The starting design is a 121-residue nanobody that sits against a helix of its target, a DUF2384 domain-containing protein from Enterobacteriaceae. Every structure, gain, loss and neutral result here is a computational estimate, not a measurement.

Target sequence: MLTKNDVIQKATELFEGNESAALNWFNEPNRALQWKPPSEIMDSEEGALMVATLILRIEHGVYS

Starting design: EVQLLESGGGLVQPGGSLRLSCAASGFTIRKYSMSWVRQAPGKGPEWVSGIFDNSDDTYYAASVKGRFTISRDNSKNTLYLQMNSLRAEDTAVYYCARLSFDGDELTYEPRGQGTLVTVSS

A model of the two together, with the target as the first chain:
């Protein structure tokens, strides 16, 4: 199961190693998550799956 | 056309087991996060279990963890839910769903017709 640290690590890859930007993203409301921040929904496994999926889709959209 | 076809539901006694199947067509199941969602009579949808795209990382609602197992067979383009130790409160129509964008929002879509699981003495 993904932890908050695992998600932050995945998001840090999205921001090319910029941990500050990843933390800001983690704590900011996100349109794809019905304007909830990733940090709010990570307490449940459903939320963890949604956040992990969102990160992967953003990453692939940038590189593909 | 993207389609999901659920099967394997039925009437079972408490403590029994069922295996649900979800045959996907129109897309490659391995490339998407997939979930099982259930809806009991008179209640809203409840997320049950999910599997992360590009990996076999699995996720479960607290109410089913330890009793249910999600899996997929990429060669058959099929998602499964093995349900053990069934309880009356598991009675619901079970749907599989692809997690994808609907406009700007990440949502569960599409859904098939569902398969009814009834757990009763």
């Amino acid at each position: 199961m993904l932890t908050k640290n695992d998600v932050i690590q995945k998001a840090t890859e999205l921001f090319e190693g910029n941990e500050s930007a990843a933390l800001n993203w983690f704590n900011e409301p996100n349109r794809a998550l019905q304007w909830k921040p990733p940090s709010e929904i990570m307490d449940s496994e459903e939320g963890a799956l949604m956040v992990a999926t969102l990160i992967l889709r953003i990453e692939h959209g940038v590189y593909s | 056309e993207v389609q999901l076809l659920e099967s394997g539901g039925g009437l079972v006694q408490p403590g029994g087991s069922l295996r649900l199947s979800c045959a996907a067509s129109g897309f490659t199941i391995r490339k998407y996060s997939m979930s099982w969602v259930r809806q009991a009579p008179g209640k809203g949808p409840e997320w049950v279990s999910g599997i992360f795209d590009n990996s076999d990382d699995t996720y479960y609602a607290a109410s089913v963890k330890g009793r249910f197992t999600i899996s997929r067979d990429n060669s058959k383009n099929t998602l499964y839910l093995q349900m053990n130790s069934l309880r009356a409160e598991d009675t619901a129509v079970y749907y599989c769903a692809r997690l994808s964008f609907d406009g700007d929002e990440l949502t569960y879509e599409p859904r098939g017709q569902g398969t009814l699981v009834t757990v009763s003495s």

Numbering is sequential along each chain, and all replacements are in the binder. The target helix presents Glu45 and Glu46 at one end, Arg57 at the other, and a largely hydrophobic face between them, covered by binder Ser33, Phe52, Tyr59, Leu99 and Leu106. Framework Trp47, Tyr60 and Lys65 meet the acidic end, while CDR3 reaches a target loop at Arg31, Ala32 and Gln34.

Changing glycine 50 to threonine and leucine 99 to valine seems to hurt predicted binding badly. No reliable pose emerges. Threonine may crowd target Leu49, which glycine only grazes, or valine may fall short of target Met50 and Thr53.

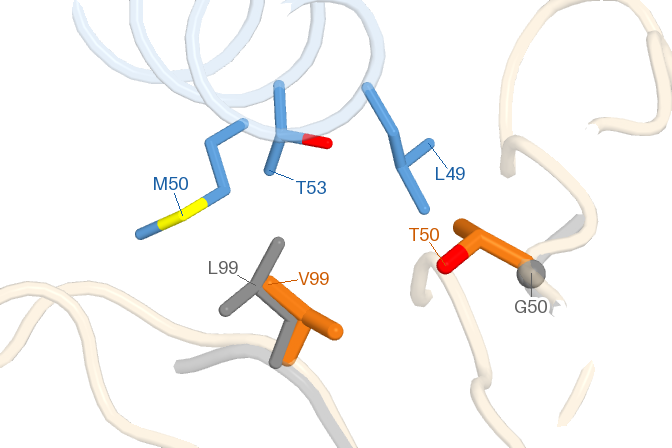
Leucine 99 to valine and glycine 50 to threonine, overlaid on the baseline pose by target Leu49, Met50 and Thr53, with old side chains gray, new ones orange and target residues blue. Throughout, dashed lines are the polar contacts of just the one model drawn; the discussion ignores those that don't recur across predictions.

Serine 100 to leucine with leucine 106 to arginine yields a much looser predicted binder. Its placement is uncertain. Leu106 normally lies against target Met50, Thr53 and Leu54, probably a poor site for a charge, though either replacement could be responsible.

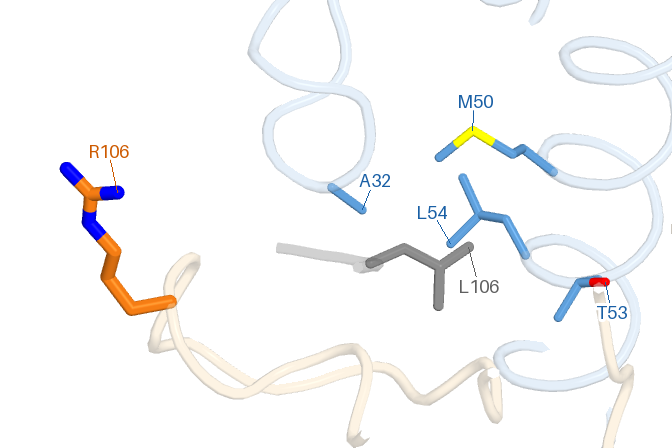
Leucine 106 to arginine, overlaid on the baseline pose by target Ala32, Met50, Thr53 and Leu54.

The expected effect of aspartate 53 to tyrosine with phenylalanine 101 to methionine is that binding barely changes. Tyr53 trades a salt bridge with target Arg57 for packing against target Thr53 and Leu56, while Met101 keeps target Arg57 but loses Ala32. Gains and losses may cancel.

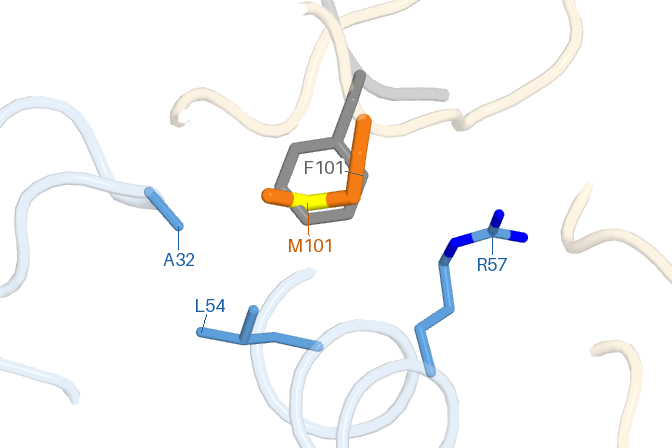
Phenylalanine 101 to methionine, with target Ala32, Leu54 and Arg57.

The aspartate 104 to threonine variant looks level with the baseline in predicted binding. Threonine gives up the salt bridge to target Arg31 but still rests against it, and gains a possibly compensating backbone hydrogen bond with target Ala32.

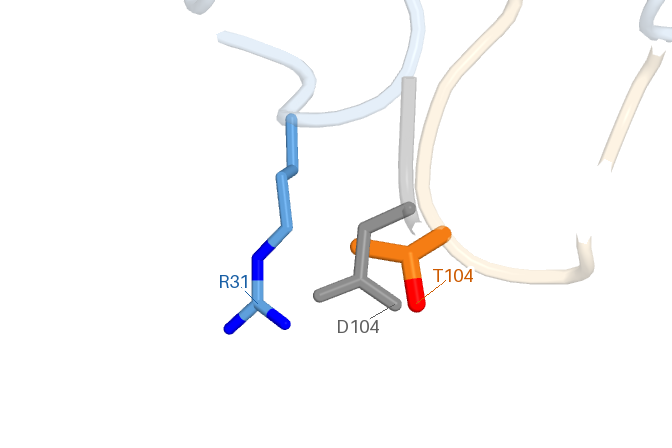
Aspartate 104 to threonine, beside target Arg31.

Changing aspartate 104 to glycine and tyrosine 108 to serine is predicted to hurt. The pose is unresolved, but removing both the salt bridge to target Arg31 and the ring against target Glu46 may cost too much.

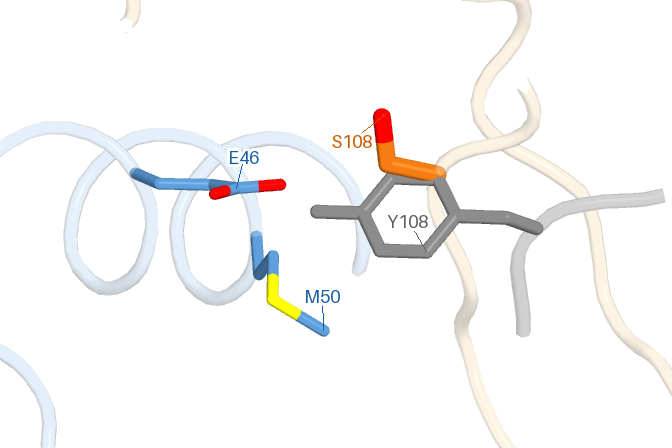
Tyrosine 108 to serine, with target Glu46 and Met50.

Phenylalanine 52 to isoleucine with tyrosine 108 to phenylalanine yields a binder computed to be about equal to the baseline. Isoleucine still covers target Leu49, Ala52 and Leu56. Phe108 loses the hydrogen bond to target Glu46 but lies against it and Leu49, so preserved packing may suffice.

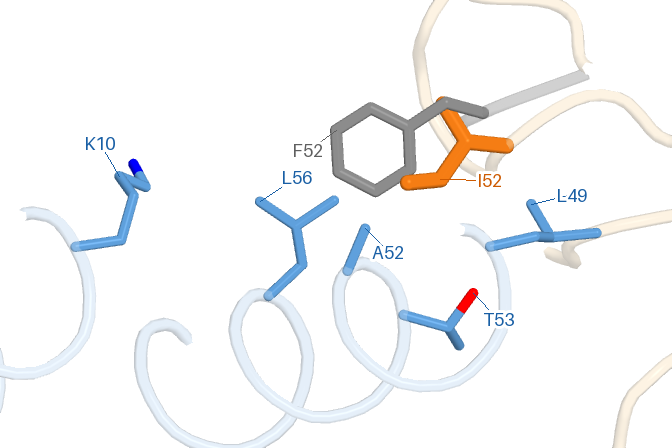
Phenylalanine 52 to isoleucine, facing target Leu49, Ala52 and Leu56.

With serine 33 to tyrosine and phenylalanine 52 to leucine, binding is expected to get far weaker. No dependable complex results. Ser33 hydrogen-bonds to target Thr53 at close quarters, where a tyrosine ring may not fit, though the leucine could also contribute.

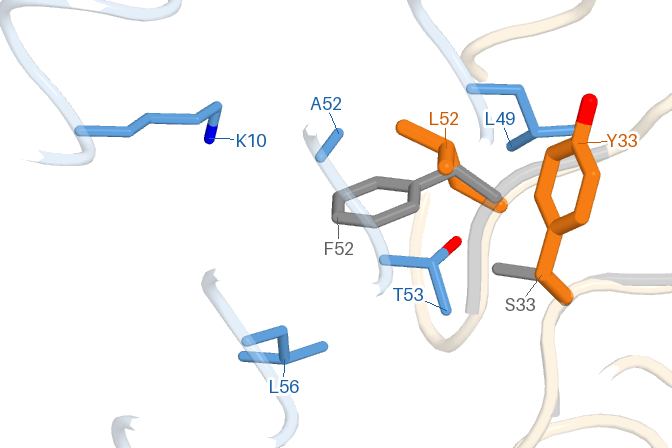
Serine 33 to tyrosine and phenylalanine 52 to leucine, overlaid on the baseline pose by target Leu49, Thr53 and Leu56.

The serine 100 to aspartate variant looks like a better predicted binder than the baseline. Serine has no lasting partner, whereas aspartate forms a salt bridge with target Arg57, the likely source of the gain. Asp100 joins the baseline.

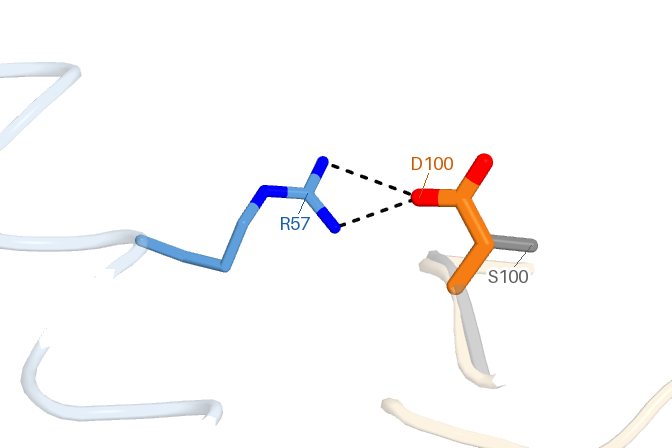
Serine 100 to aspartate, beside target Arg57.

Changing serine 35 to aspartate and isoleucine 51 to valine seems to hurt modelled binding severely. Both original residues only brush target Leu49, and the variant has no trustworthy pose, so contacts explain little. Burying a charge is one possible cause.

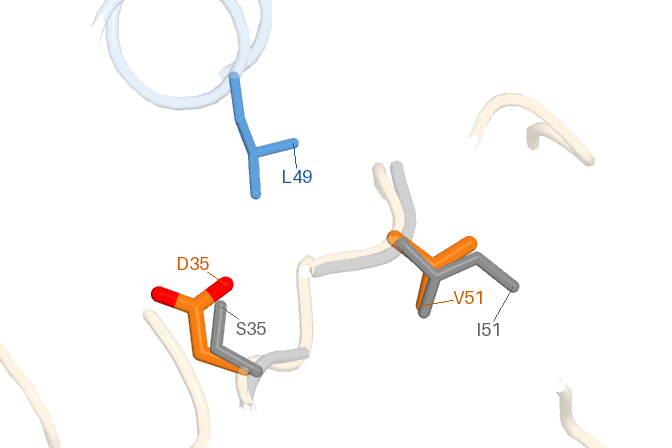
Serine 35 to aspartate and isoleucine 51 to valine, overlaid on the baseline pose by target Leu49.

Serine 33 to threonine with aspartate 53 to glutamate yields a tighter predicted binder. Threonine keeps the hydrogen bond to target Thr53 and adds contact with Leu49. In the current baseline Asp53 merely skims target Leu56, whereas the longer glutamate rests on it and pairs with target Arg57. Either may help, and both are carried forward.

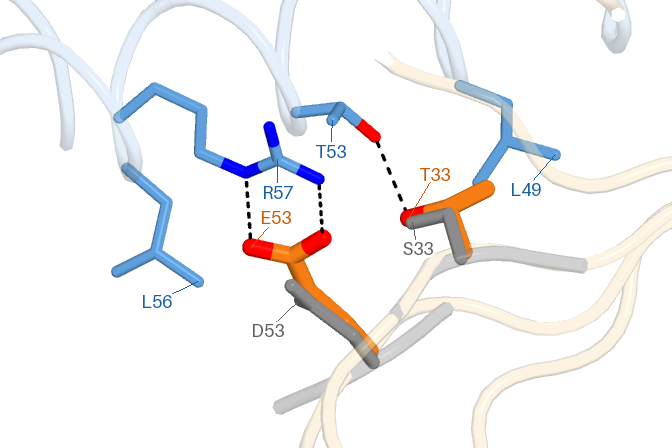
Serine 33 to threonine and aspartate 53 to glutamate, with target Leu49, Thr53, Leu56 and Arg57.

The expected effect of aspartate 104 to arginine with glutamate 105 to aspartate is weaker binding. Their packing against target Arg31 and Gln34 fades. Plausibly, the new arginine repels Arg31 and the shorter acid cannot reach Gln34.

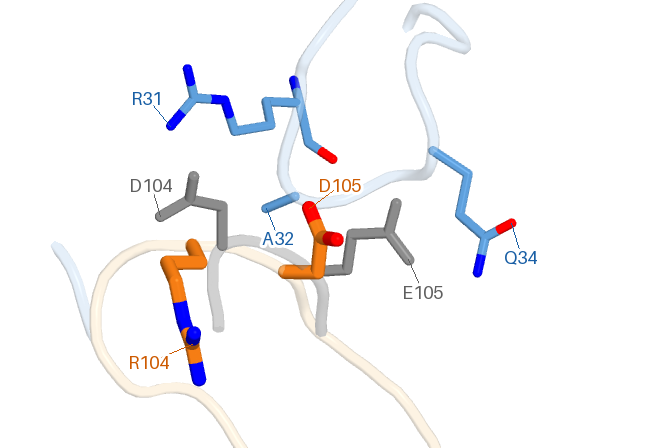
Aspartate 104 to arginine and glutamate 105 to aspartate, with target Arg31, Ala32 and Gln34.

The variant with tyrosine 59 to leucine and leucine 99 to isoleucine looks worse than the baseline in the prediction. Leu59 cannot make tyrosine's hydrogen bond to the backbone of target Leu2, and Ile99 exchanges target Thr53 for Leu49. Binder Lys65 also loses its salt bridge with target Glu45, so lost polar contacts may be the cost.

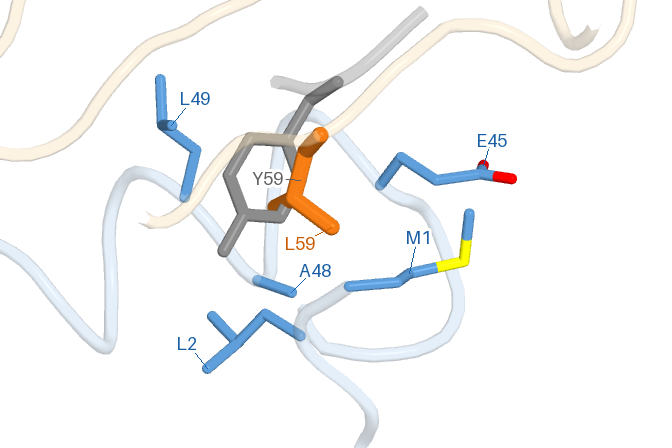
Tyrosine 59 to leucine, with target Met1, Leu2, Glu45 and Leu49.

Changing asparagine 54 to glycine and leucine 99 to tryptophan seems to help predicted binding. Tryptophan spans target Leu49 and Met50, as isoleucine does, but its broad ring may cover them more fully. Binder position 54 hardly meets the target either way, although glycine could relax the loop. Both enter the baseline.

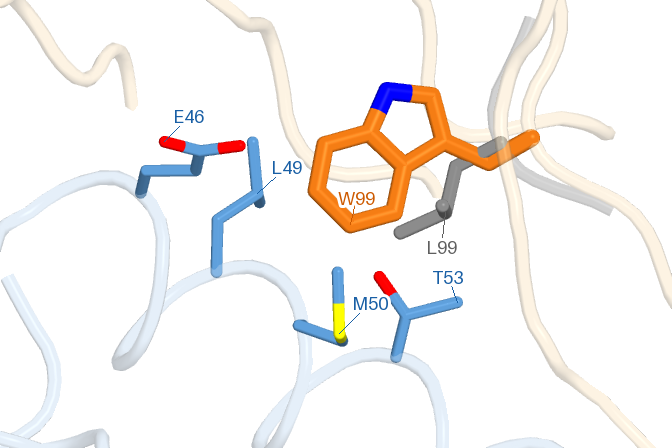
Leucine 99 to tryptophan, with target Glu46, Leu49, Met50 and Thr53.

Tyrosine 59 to histidine with phenylalanine 101 to tryptophan yields a looser modelled binder. His59 exchanges target Ala48 for Leu2, and Trp101 leaves target Arg57 for Leu54. Losing the ring against that arginine may matter, but the two effects cannot be separated.

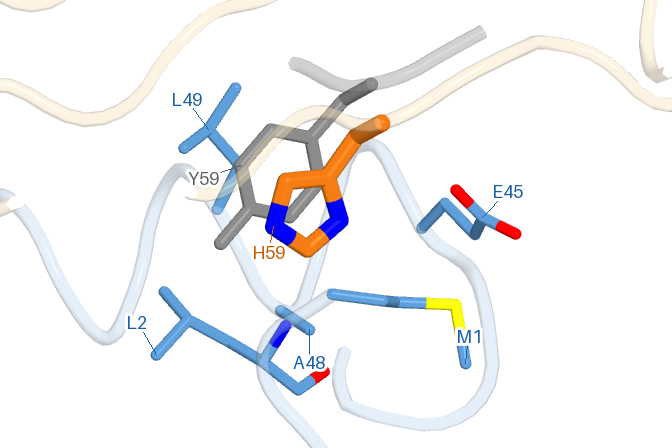
Tyrosine 59 to histidine, with target Met1, Leu2, Glu45 and Ala48.

With tyrosine 59 to isoleucine and aspartate 100 to serine, binding is expected to weaken. Ser100 forfeits the salt bridge to target Arg57, undoing an earlier gain. Ile59 may add to the loss, since it leaves target Met1 and Ala48 while neighboring Tyr60 loses its backbone hydrogen bond to target Glu45.

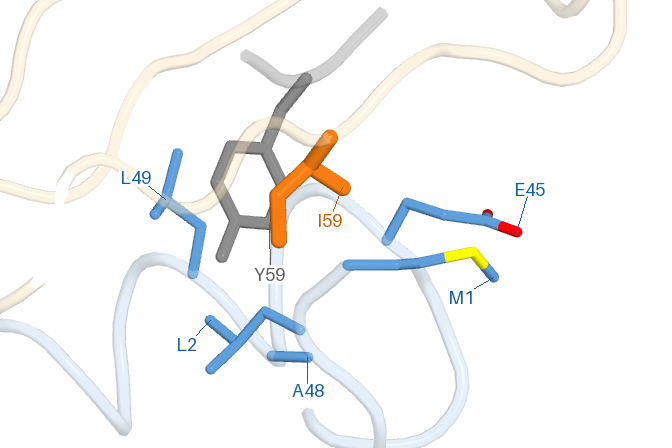
Tyrosine 59 to isoleucine, with target Met1, Leu2, Glu45 and Ala48.

The variant with serine 55 to asparagine and tyrosine 59 to glutamine looks better than the baseline in computed binding. Glutamine hydrogen-bonds to the backbones of target Leu2 and Glu45 while staying against Leu49. Binder Phe52 gains target Leu2 and Lys10, and binder Asp57 bonds to the backbone of target Met1. Asn55 has no stable partner, though an indirect role remains possible. Both replacements are kept.

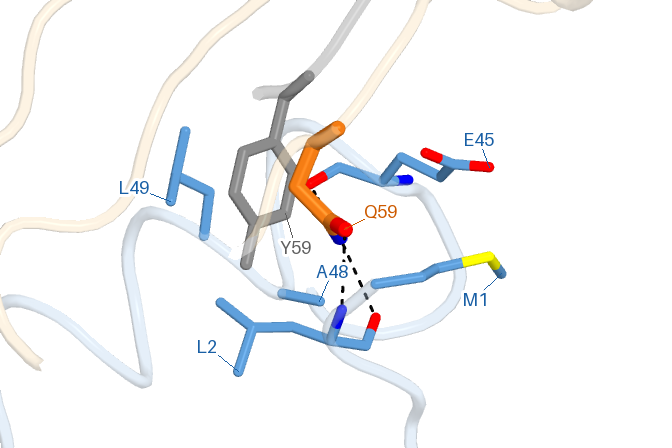
Tyrosine 59 to glutamine, with target Met1, Leu2, Glu45 and Leu49.

Changing phenylalanine 52 to valine and aspartate 104 to histidine is predicted to hurt greatly. Valine retains target Leu49 but loses Leu2, Lys10, Ala52 and Leu56, suggesting it is too small. Histidine reduces the salt bridge with target Arg31 to a hydrogen bond.

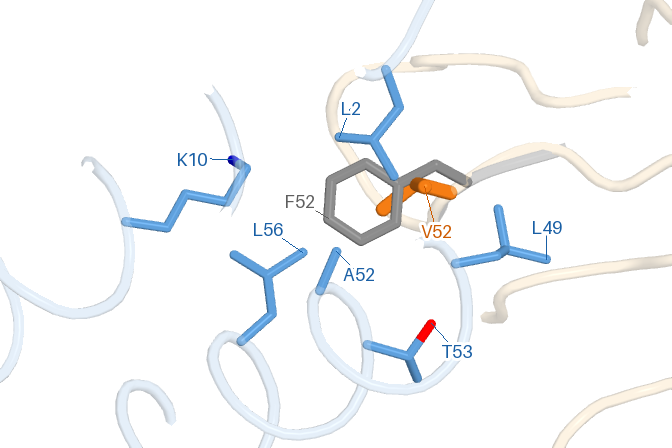
Phenylalanine 52 to valine, with target Leu2, Lys10, Leu49, Ala52 and Leu56.

Phenylalanine 52 to leucine with tyrosine 108 to arginine yields a far looser predicted binder. Arg108 forms a salt bridge with target Glu46, but Leu52 leaves the phenylalanine's patch for target Arg57 and His60, and binder Asp57 releases target Met1. The nanobody appears to have shifted on the target.

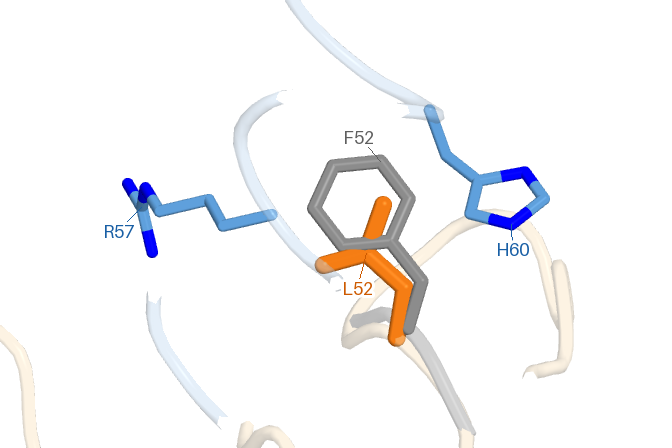
Phenylalanine 52 to leucine, with the baseline binder overlaid on the new pose by target Arg57 and His60.

The best design overall carries Thr33, Glu53, Gly54, Asn55, Gln59, Trp99 and Asp100. It has a confidently modelled interface and is predicted to bind far better than the start.

Final design: EVQLLESGGGLVQPGGSLRLSCAASGFTIRKYTMSWVRQAPGKGPEWVSGIFEGNDDTQYAASVKGRFTISRDNSKNTLYLQMNSLRAEDTAVYYCARWDFDGDELTYEPRGQGTLVTVSS

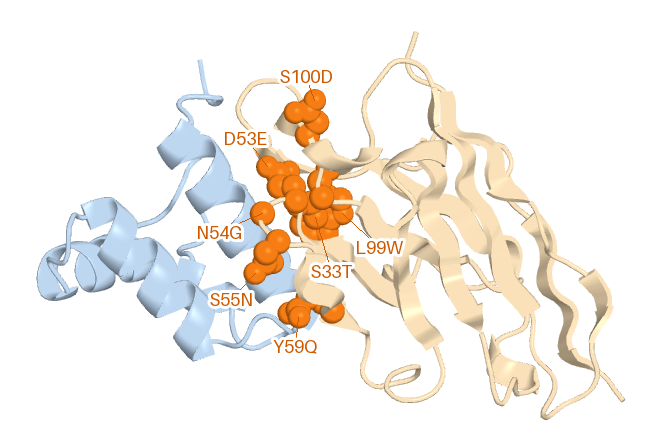
The final complex, with the target pale blue, the binder pale orange and side chains that differ from the start as orange spheres.

The predictions favor broad hydrophobic cover of the target helix from Leu49 to Leu56, supplied by binder Phe52, Trp99 and Leu106, with a small hydroxyl side chain at binder position 33 for target Thr53. Around that core, they favor binder acids at 53 and 100 for target Arg57, binder Phe101 against the same arginine, and glutamine at 59 for the target backbone. Framework Trp47, Tyr60 and Lys65 hold target Glu45, and binder Asp104 pairs with target Arg31, although threonine is tolerated there. Among the gains, only Asp100 is isolated by a single replacement.

The predictions disfavor variants with new charges at binder positions 35 or 106, a bulky ring at 33, arginine at 104, valine or leucine at 52, or branched aliphatic side chains at 59. Each of these cautions rests on paired replacements, so none is established alone.